Q: What is the target, and where is its site?

A: It is RsbW, a serine-protein kinase from Actinomycetota. The site is mostly helical, with one stretch rich in acidic residues and another largely hydrophobic. All structures and binding effects discussed here are computed, not measured.

Q: The target sequence is: MATGEVRLEVPAAPEFLRISRIMAAGVASRVGFTLDEVEDLRIAIDEVCFSLVGARGRTGTISLRYLLEDHQLSVEGTGRFSDGLGNEPVVSALSNQILAAVVDECELSAGAEGPQFRLVKRHRSA

The starting minibinder, 69 residues long, is: MDERDRIKVYYLLRKLRKRVKEHGNSKLEEILDKLEEAAEKIDFDDDEAFQALVEALDAFRELFFKIIQ

Modelled complex:
Amino acid sequence: MATGEVRLEVPAAPEFLRISRIMAAGVASRVGFTLDEVEDLRIAIDEVCFSLVGARGRTGTISLRYLLEDHQLSVEGTGRFSDGLGNEPVVSALSNQILAAVVDECELSAGAEGPQFRLVKRHRSA
Amino acid sequence: MDERDRIKVYYLLRKLRKRVKEHGNSKLEEILDKLEEAAEKIDFDDDEAFQALVEALDAFRELFFKIIQ
């Protein structure tokens, strides 16, 4: 399908977050991204998930929505954590530079339910 | 260990190189050559050297985006 939505919910642990990167690659390939653009998206997903859960993971889940469109893919993520460590995404200066280089839009915020991200990747050759 | 940061720096350099080549500016490519040389020579465990490299990369990225607007 040229348009659609895929939802994924996984535990907020490193071994399960690998599924979110694999899903992003699969969905991006279906939308027609080049291999280089798929790699960019995988890197972006890794950076934003890390900003929500950190290196060790957190107690809880991450819910992701992959929004497929003809010339772009949007990915939204929300963490729901029970560890009391707060809802502020943690992003380094280097991670911000990576995100700015690999996706077209990226937003990170502290939501009421937990830390959140939204990213958009568009076809550059279109 | 700084392995994750090293991988990110090289990935950022690769993406910047691709964008500069697509734009076609040899002077920007020369600056990028110097940044790549610096990345190869610095000790990523040296926090001051690493932060200086990150700042230089950010300054280059800002310059490049201003030029292509």
């Amino acid at each position: 399908m040229a348009t659609g939505e895929v939802r994924l919910e996984v535990p907020a642990a490193p071994e399960f977050l690998r599924i979110s990167r694999i899903m992003a690659a699969g969905v991006a390939s279906r939308v027609g991204f080049t291999l280089d653009e798929v790699e960019d998206l995988r890197i972006a997903i890794d950076e934003v998930c890390f900003s929500l859960v950190g290196a060790r993971g957190r107690t809880g889940t991450i819910s992701l929505r992959y929004l497929l469109e003809d010339h772009q893919l949007s990915v939204e993520g929300t963490g729901r954590f029970s560890d009391g460590l707060g809802n502020e995404p943690v992003v380094s200066a280097l991670s911000n530079q990576i995100l700015a280089a690999v996706v077209d839009e990226c937003e990170l915020s502290a939501g009421a339910e937990g830390p959140q991200f939204r990213l958009v990747k568009r076809h550059r050759s279109a | 260990m700084d392995e994750r940061d090293r991988i990110k720096v090289y990935y950022l350099l690769r993406k910047l190189r691709k964008r500069v080549k697509e734009h076609g500016n040899s002077k920007l490519e020369e600056i990028l050559d110097k940044l790549e040389e610096a990345a190869e020579k610095i000790d990523f465990d040296d926090d001051e050297a690493f932060q200086a490299l990150v700042e230089a990369l950010d300054a280059f990225r800002e310059l490049f985006f201003k030029i292509i607007q």

What do K8->I, V9->Q and L12->F do in the binder's first helix?

A: The start has no reliable pose, so the old residues have no assignable contacts. This variant scores below it and is not placed reliably either, leaving the drop unexplained.

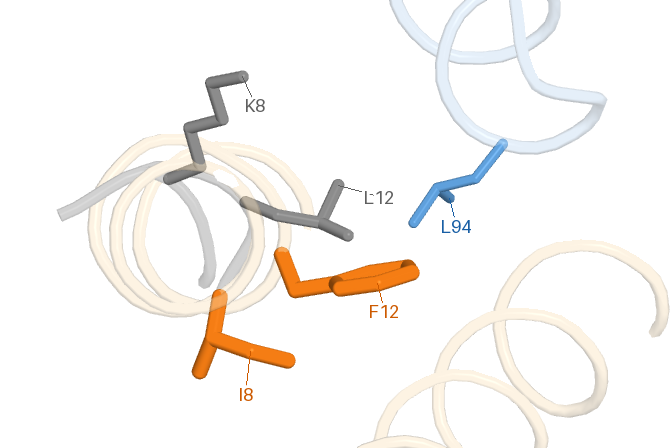
Binder K8->I and L12->F near target L94, with the old binder laid onto the new pose, old side chains gray, new ones orange and target residues blue. Throughout, dashed lines are the polar contacts of just the one model drawn; the text follows the consensus of the predictions, so the two can differ.

Q: What about two tyrosines in that helix, L12->Y and K15->Y?

A: Again the original partners are unknown. Predicted binding is weaker than for the start, and the aromatic pair yields no dependable pose.

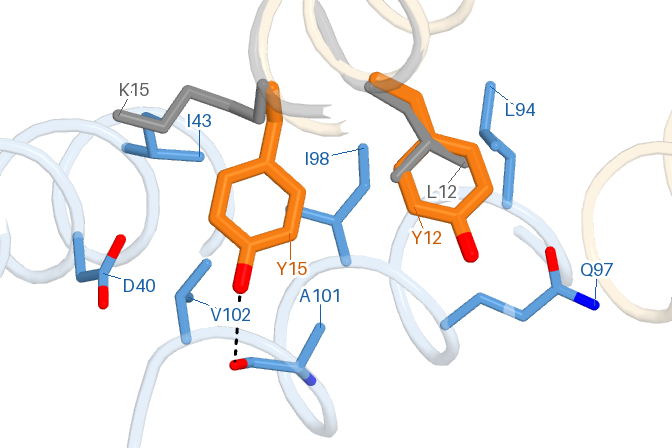
Binder K15->Y and L12->Y, overlaid in the new pose, near target D40, I43, I98 and V102.

Q: And R4->V, K8->T and K15->I, with D58->S in helix 3?

A: Removing these four charges is predicted to diminish binding. The placement stays uncertain, so contacts offer no explanation.

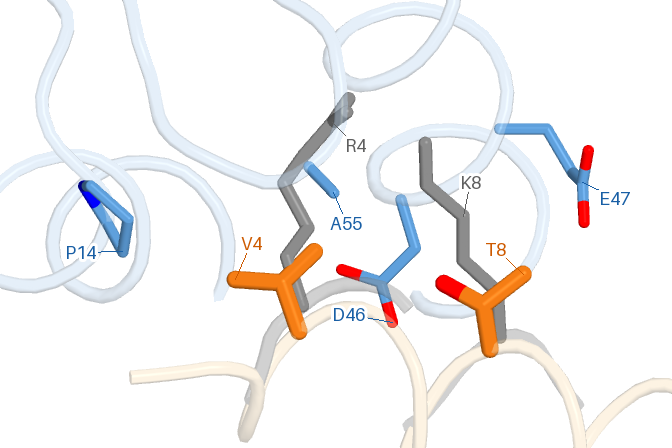
Binder K8->T and R4->V, overlaid in the new pose, near target D46 and E47.

Q: How does L12->F fare alone?

A: It is predicted to weaken binding, and the start remains the current lead. The ring may fit less well than leucine, but there is no trustworthy pose to check.

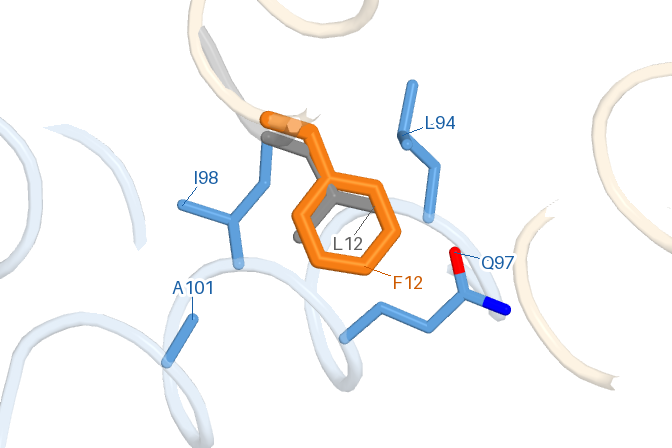
Binder L12->F with target L94, Q97, I98 and A101.

Q: What happens with L57->M and D58->E in helix 3?

A: The pair scores above the start and becomes the current lead. A credible pose emerges, with both new residues grazing target Q97. Their longer reach may help, though such light contact explains little and neither substitution is tested alone.

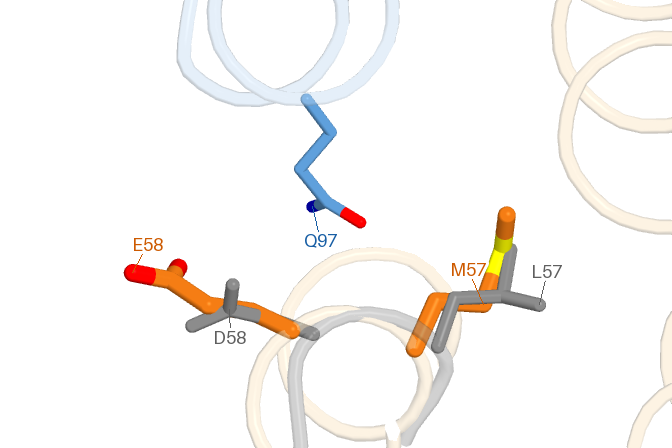
Binder D58->E and L57->M beside target Q97.

Q: On that design, what does K8->R do?

A: Binder K8 forms a salt bridge with target E47 and lies against target L94 and I98. Arginine is predicted to strengthen binding and is kept. It retains the bridge and both hydrophobic contacts and adds a hydrogen bond to target S95, while binder L12 gains contact with target I98. The broad guanidinium group probably serves two polar partners more easily than lysine's single amine.

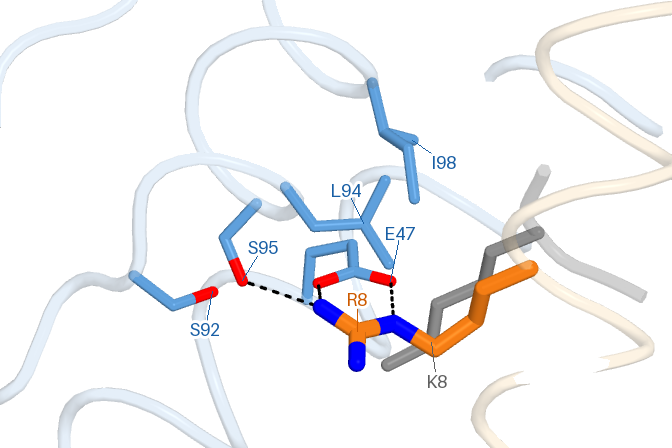
Binder K8->R among target E47, S92, L94, S95 and I98.

Q: What about L12->P, V54->N and R61->E?

A: Binder L12 rests on target Q97 and I98. Binder V54 meets target A93 and L94 and has a backbone hydrogen bond with Q97, while binder R61 skims target A100. Predicted binding is far weaker, and the pose becomes uncertain. Proline may disrupt helix 1, and asparagine puts a polar group on a nonpolar patch.

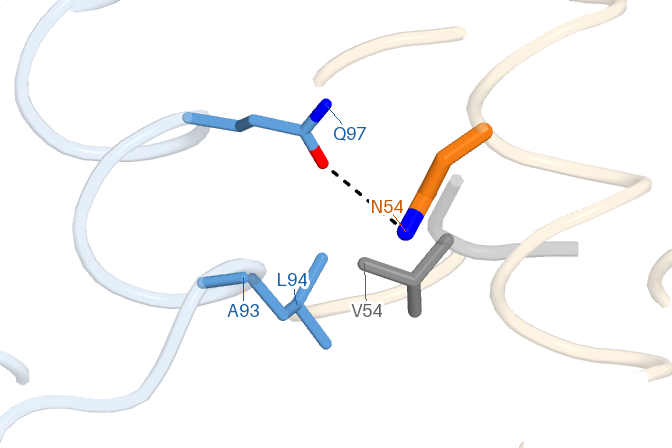
Binder V54->N with target A93, L94 and Q97.

Q: Suppose helix 1 takes R8->F, Y11->K and K15->H?

A: Binder R8 holds target E47 and S95. Binder Y11 lies against target E39, I43 and V102 and hydrogen-bonds to target D40, which also pairs with binder K15. The variant is predicted to destabilize the complex greatly. No clear pose survives, plausibly because two salt bridges and the tyrosine's contacts are given up at once.

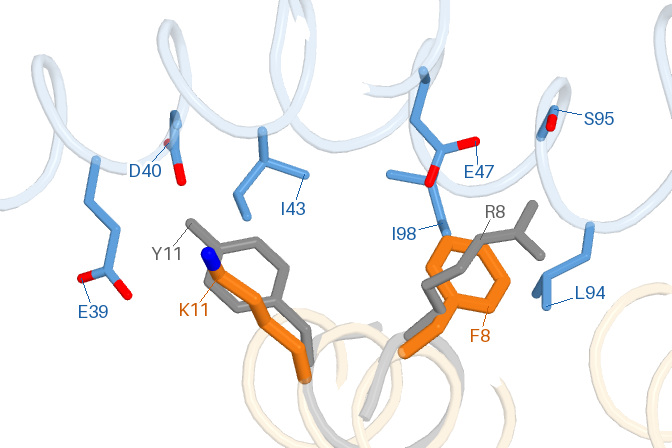
Binder Y11->K and R8->F, laid onto the earlier pose, near target D40, I43, E47 and S95.

Q: And L12->I, M57->Y, E58->K and R61->E together?

A: Binder L12, M57 and E58 all meet target Q97, E58 through a backbone hydrogen bond, and binder R61 brushes target A100. This variant scores far below the current lead and cannot be placed reliably. Altered packing or the two charge reversals could be responsible.

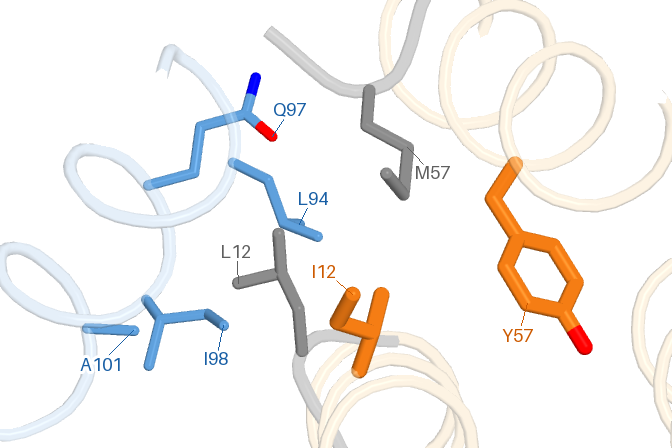
Binder L12->I and M57->Y near target L94, Q97, I98 and A101.

Q: What does F50->R do in the binder's third helix?

A: The phenylalanine sits against target L94. Replacing it is predicted to diminish binding, so it stays. Arginine finds no lasting partner on the target, suggesting that this leucine is better matched by a nonpolar neighbor.

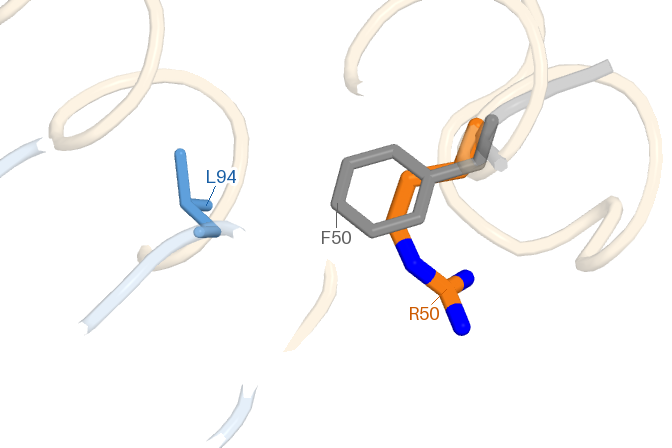
Binder F50->R beside target L94.

Q: How about D5->L, L12->V, K18->R and E58->M?

A: Binder D5 grazes target L94, binder K18 pairs with target D36, and binder L12 and E58 both contact target Q97. Predicted binding is much weaker, with no settled pose. Valine is shorter than leucine and less suited to a helix, but any of the four substitutions may contribute.

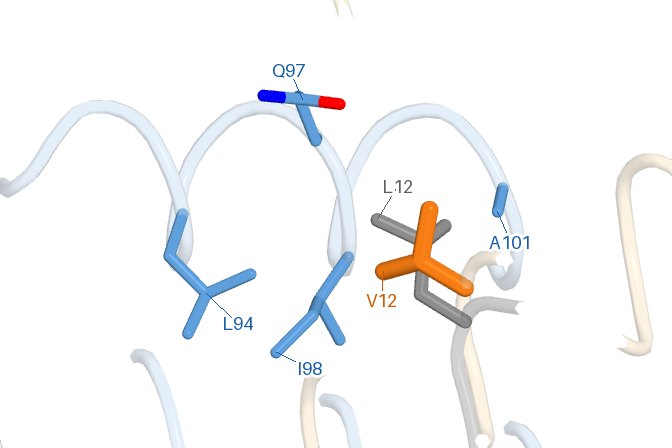
Binder L12->V with target L94, Q97, I98 and A101.

Q: What follows from R14->K, K18->Q and K66->R?

A: Binder R14 and K18 form salt bridges with target E39 and D36 respectively, while K66, in binder helix 3, has no regular target partner. The set is predicted to boost binding and is carried forward. Both bridges disappear here, binder Q18 only brushes target D36, and binder R66 stays unengaged. Binder K15 gains contact with target A101, so a small adjustment of the helix may outweigh the losses.

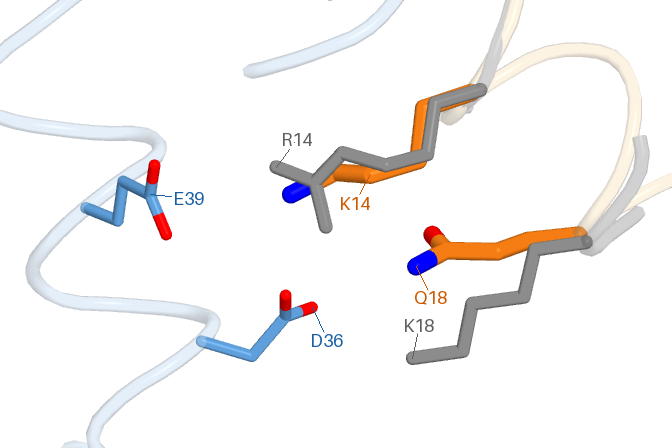
Binder K18->Q and R14->K near target D36 and E39.

Q: And the loop substitutions M1->S and F44->Y?

A: Binder M1 lightly touches target A55, and binder F44 has no consistent target contact. The variant is predicted to stabilize the complex and becomes the current lead. Neither new residue engages the target steadily, so contacts do not explain the gain.

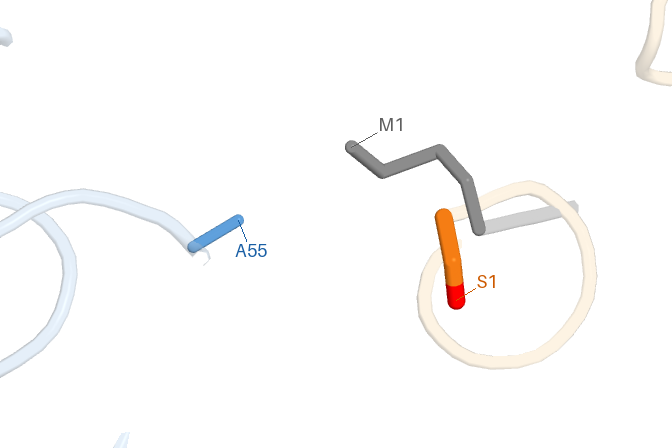
Binder M1->S with target A55.

Q: What about R8->H with K14->R?

A: In the current lead, binder R8 bridges to target E47, and binder K14 now reaches target E39. The pair is predicted to weaken binding sharply. The binder adopts a different pose, its H8 hydrogen-bonding to target E39 and its R14 meeting target D46, E47 and F50. Earlier leads carry R14, so the shorter, mostly neutral histidine is the likelier cause, though it is not isolated.

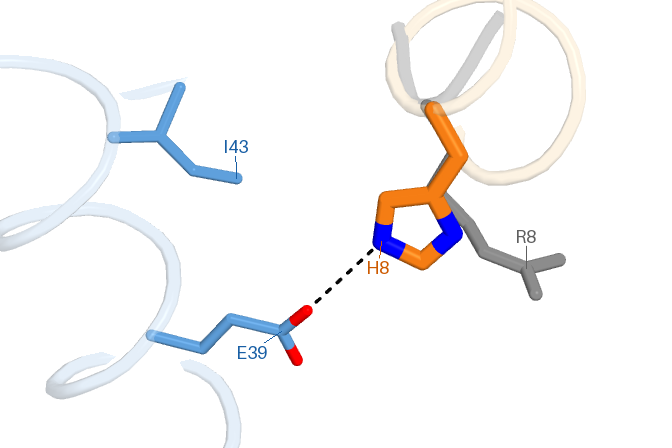
Binder R8->H, overlaid in the new pose, near target E39 and I43.

Q: How do L12->T, E58->N and R61->F fare?

A: Binder L12 covers target Q97 and I98, binder E58 holds target Q97, and binder R61 skims target Q97 and A100. The variant scores far below the current lead. Binder F61 settles onto target A100 and A101, but T12 and N58 make only glancing contact. Binder Y11 also loses its hydrogen bond to the backbone of target D40, and binder K14 its bridge. The new packing apparently cannot compensate.

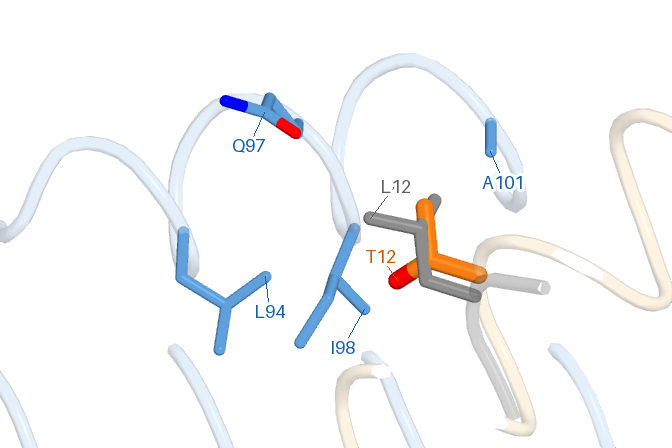
Binder L12->T near target L94, Q97, I98 and A101.

Q: What if helix 3 takes V54->Y and M57->H?

A: Binder V54 sits on target A93 and L94, and binder M57 grazes target L94 and Q97. These substitutions are predicted to destabilize the complex severely. Binder Y54 leans on target A93 and Q97, binder H57 brushes that glutamine, and binder E58 trades its backbone hydrogen bond to it for another hydrogen bond. Neither new residue touches target L94, perhaps because the rings are too bulky for a close fit.

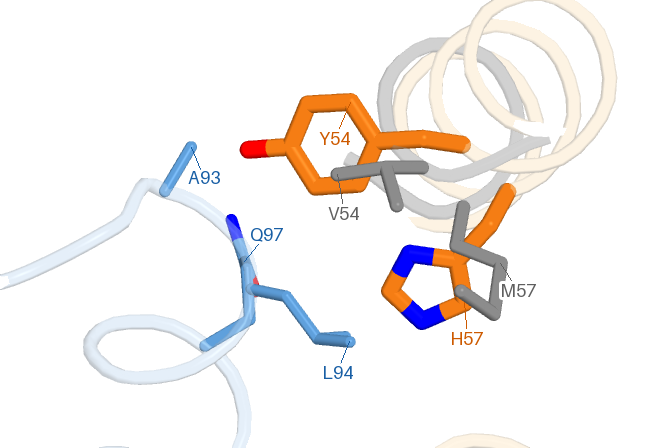
Binder V54->Y and M57->H with target A93, L94 and Q97.

Q: And K15->Q with E58->N?

A: Binder K15 pairs with target D40 and touches A101, while binder E58 lies against target Q97. Predicted binding is far weaker, and the placement becomes unreliable. Neutral glutamine cannot form the salt bridge and asparagine has less reach than glutamate, so both may matter.

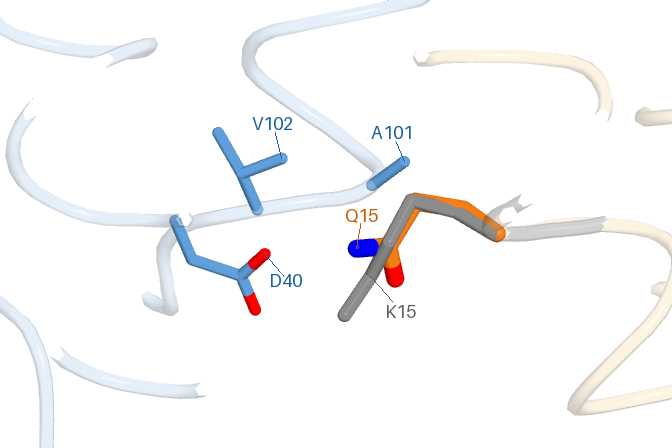
Binder K15->Q, laid onto the earlier pose, near target D40, A101 and V102.

Q: What about Y10->H in helix 1, with K27->E, E29->D and D33->S in helix 2?

A: None of the old residues touches the target consistently. The variant is predicted to strengthen binding and is kept. The new residues also lack steady target contacts, and binder K14 loses its bridge to target E39, so the interface gives no clear reason.

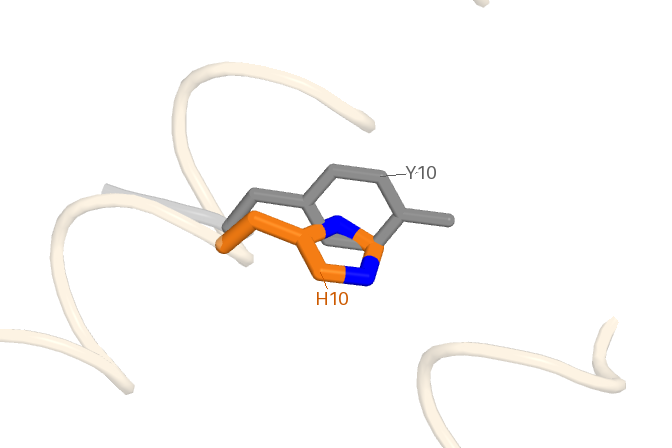
Binder Y10->H, with no target residue close enough to be drawn.

Q: Which design is best overall?

A: The one just described, which scores far above the start. It carries M1->S, K8->R, Y10->H, R14->K, K18->Q, K27->E, E29->D, D33->S, F44->Y, L57->M, D58->E and K66->R.

Its sequence is: SDERDRIRVHYLLKKLRQRVKEHGNSELDEILSKLEEAAEKIDYDDDEAFQALVEAMEAFRELFFRIIQ

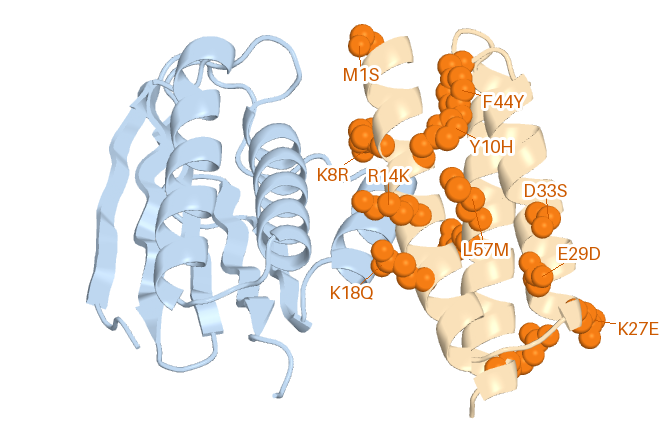
The final complex, with the target pale blue, the binder pale orange and side chains that differ from the start as orange spheres.

Q: What does this target want from a binder?

A: The predictions favor long, positive side chains on helix 1 facing the target's acids: binder R4, R8 and K15 pair with target D46, E47 and D40 respectively. The evidence is clearest at position 8, where arginine alone scores above lysine. Binder Y11 suits the boundary between polar and nonpolar surfaces, hydrogen-bonding to target D40 while covering I43 and V102.

Over the target's A93, L94 and I98, they favor the hydrophobic binder residues L12, F50 and V54, with binder E58 beside target Q97. Salt bridges to target D36 and E39 appear dispensable.

They disfavor arginine at binder position 50 and phenylalanine at 12. Every variant that replaces binder L12, K15 or V54 scores below its parent, although most carry several substitutions, so those warnings are less specific.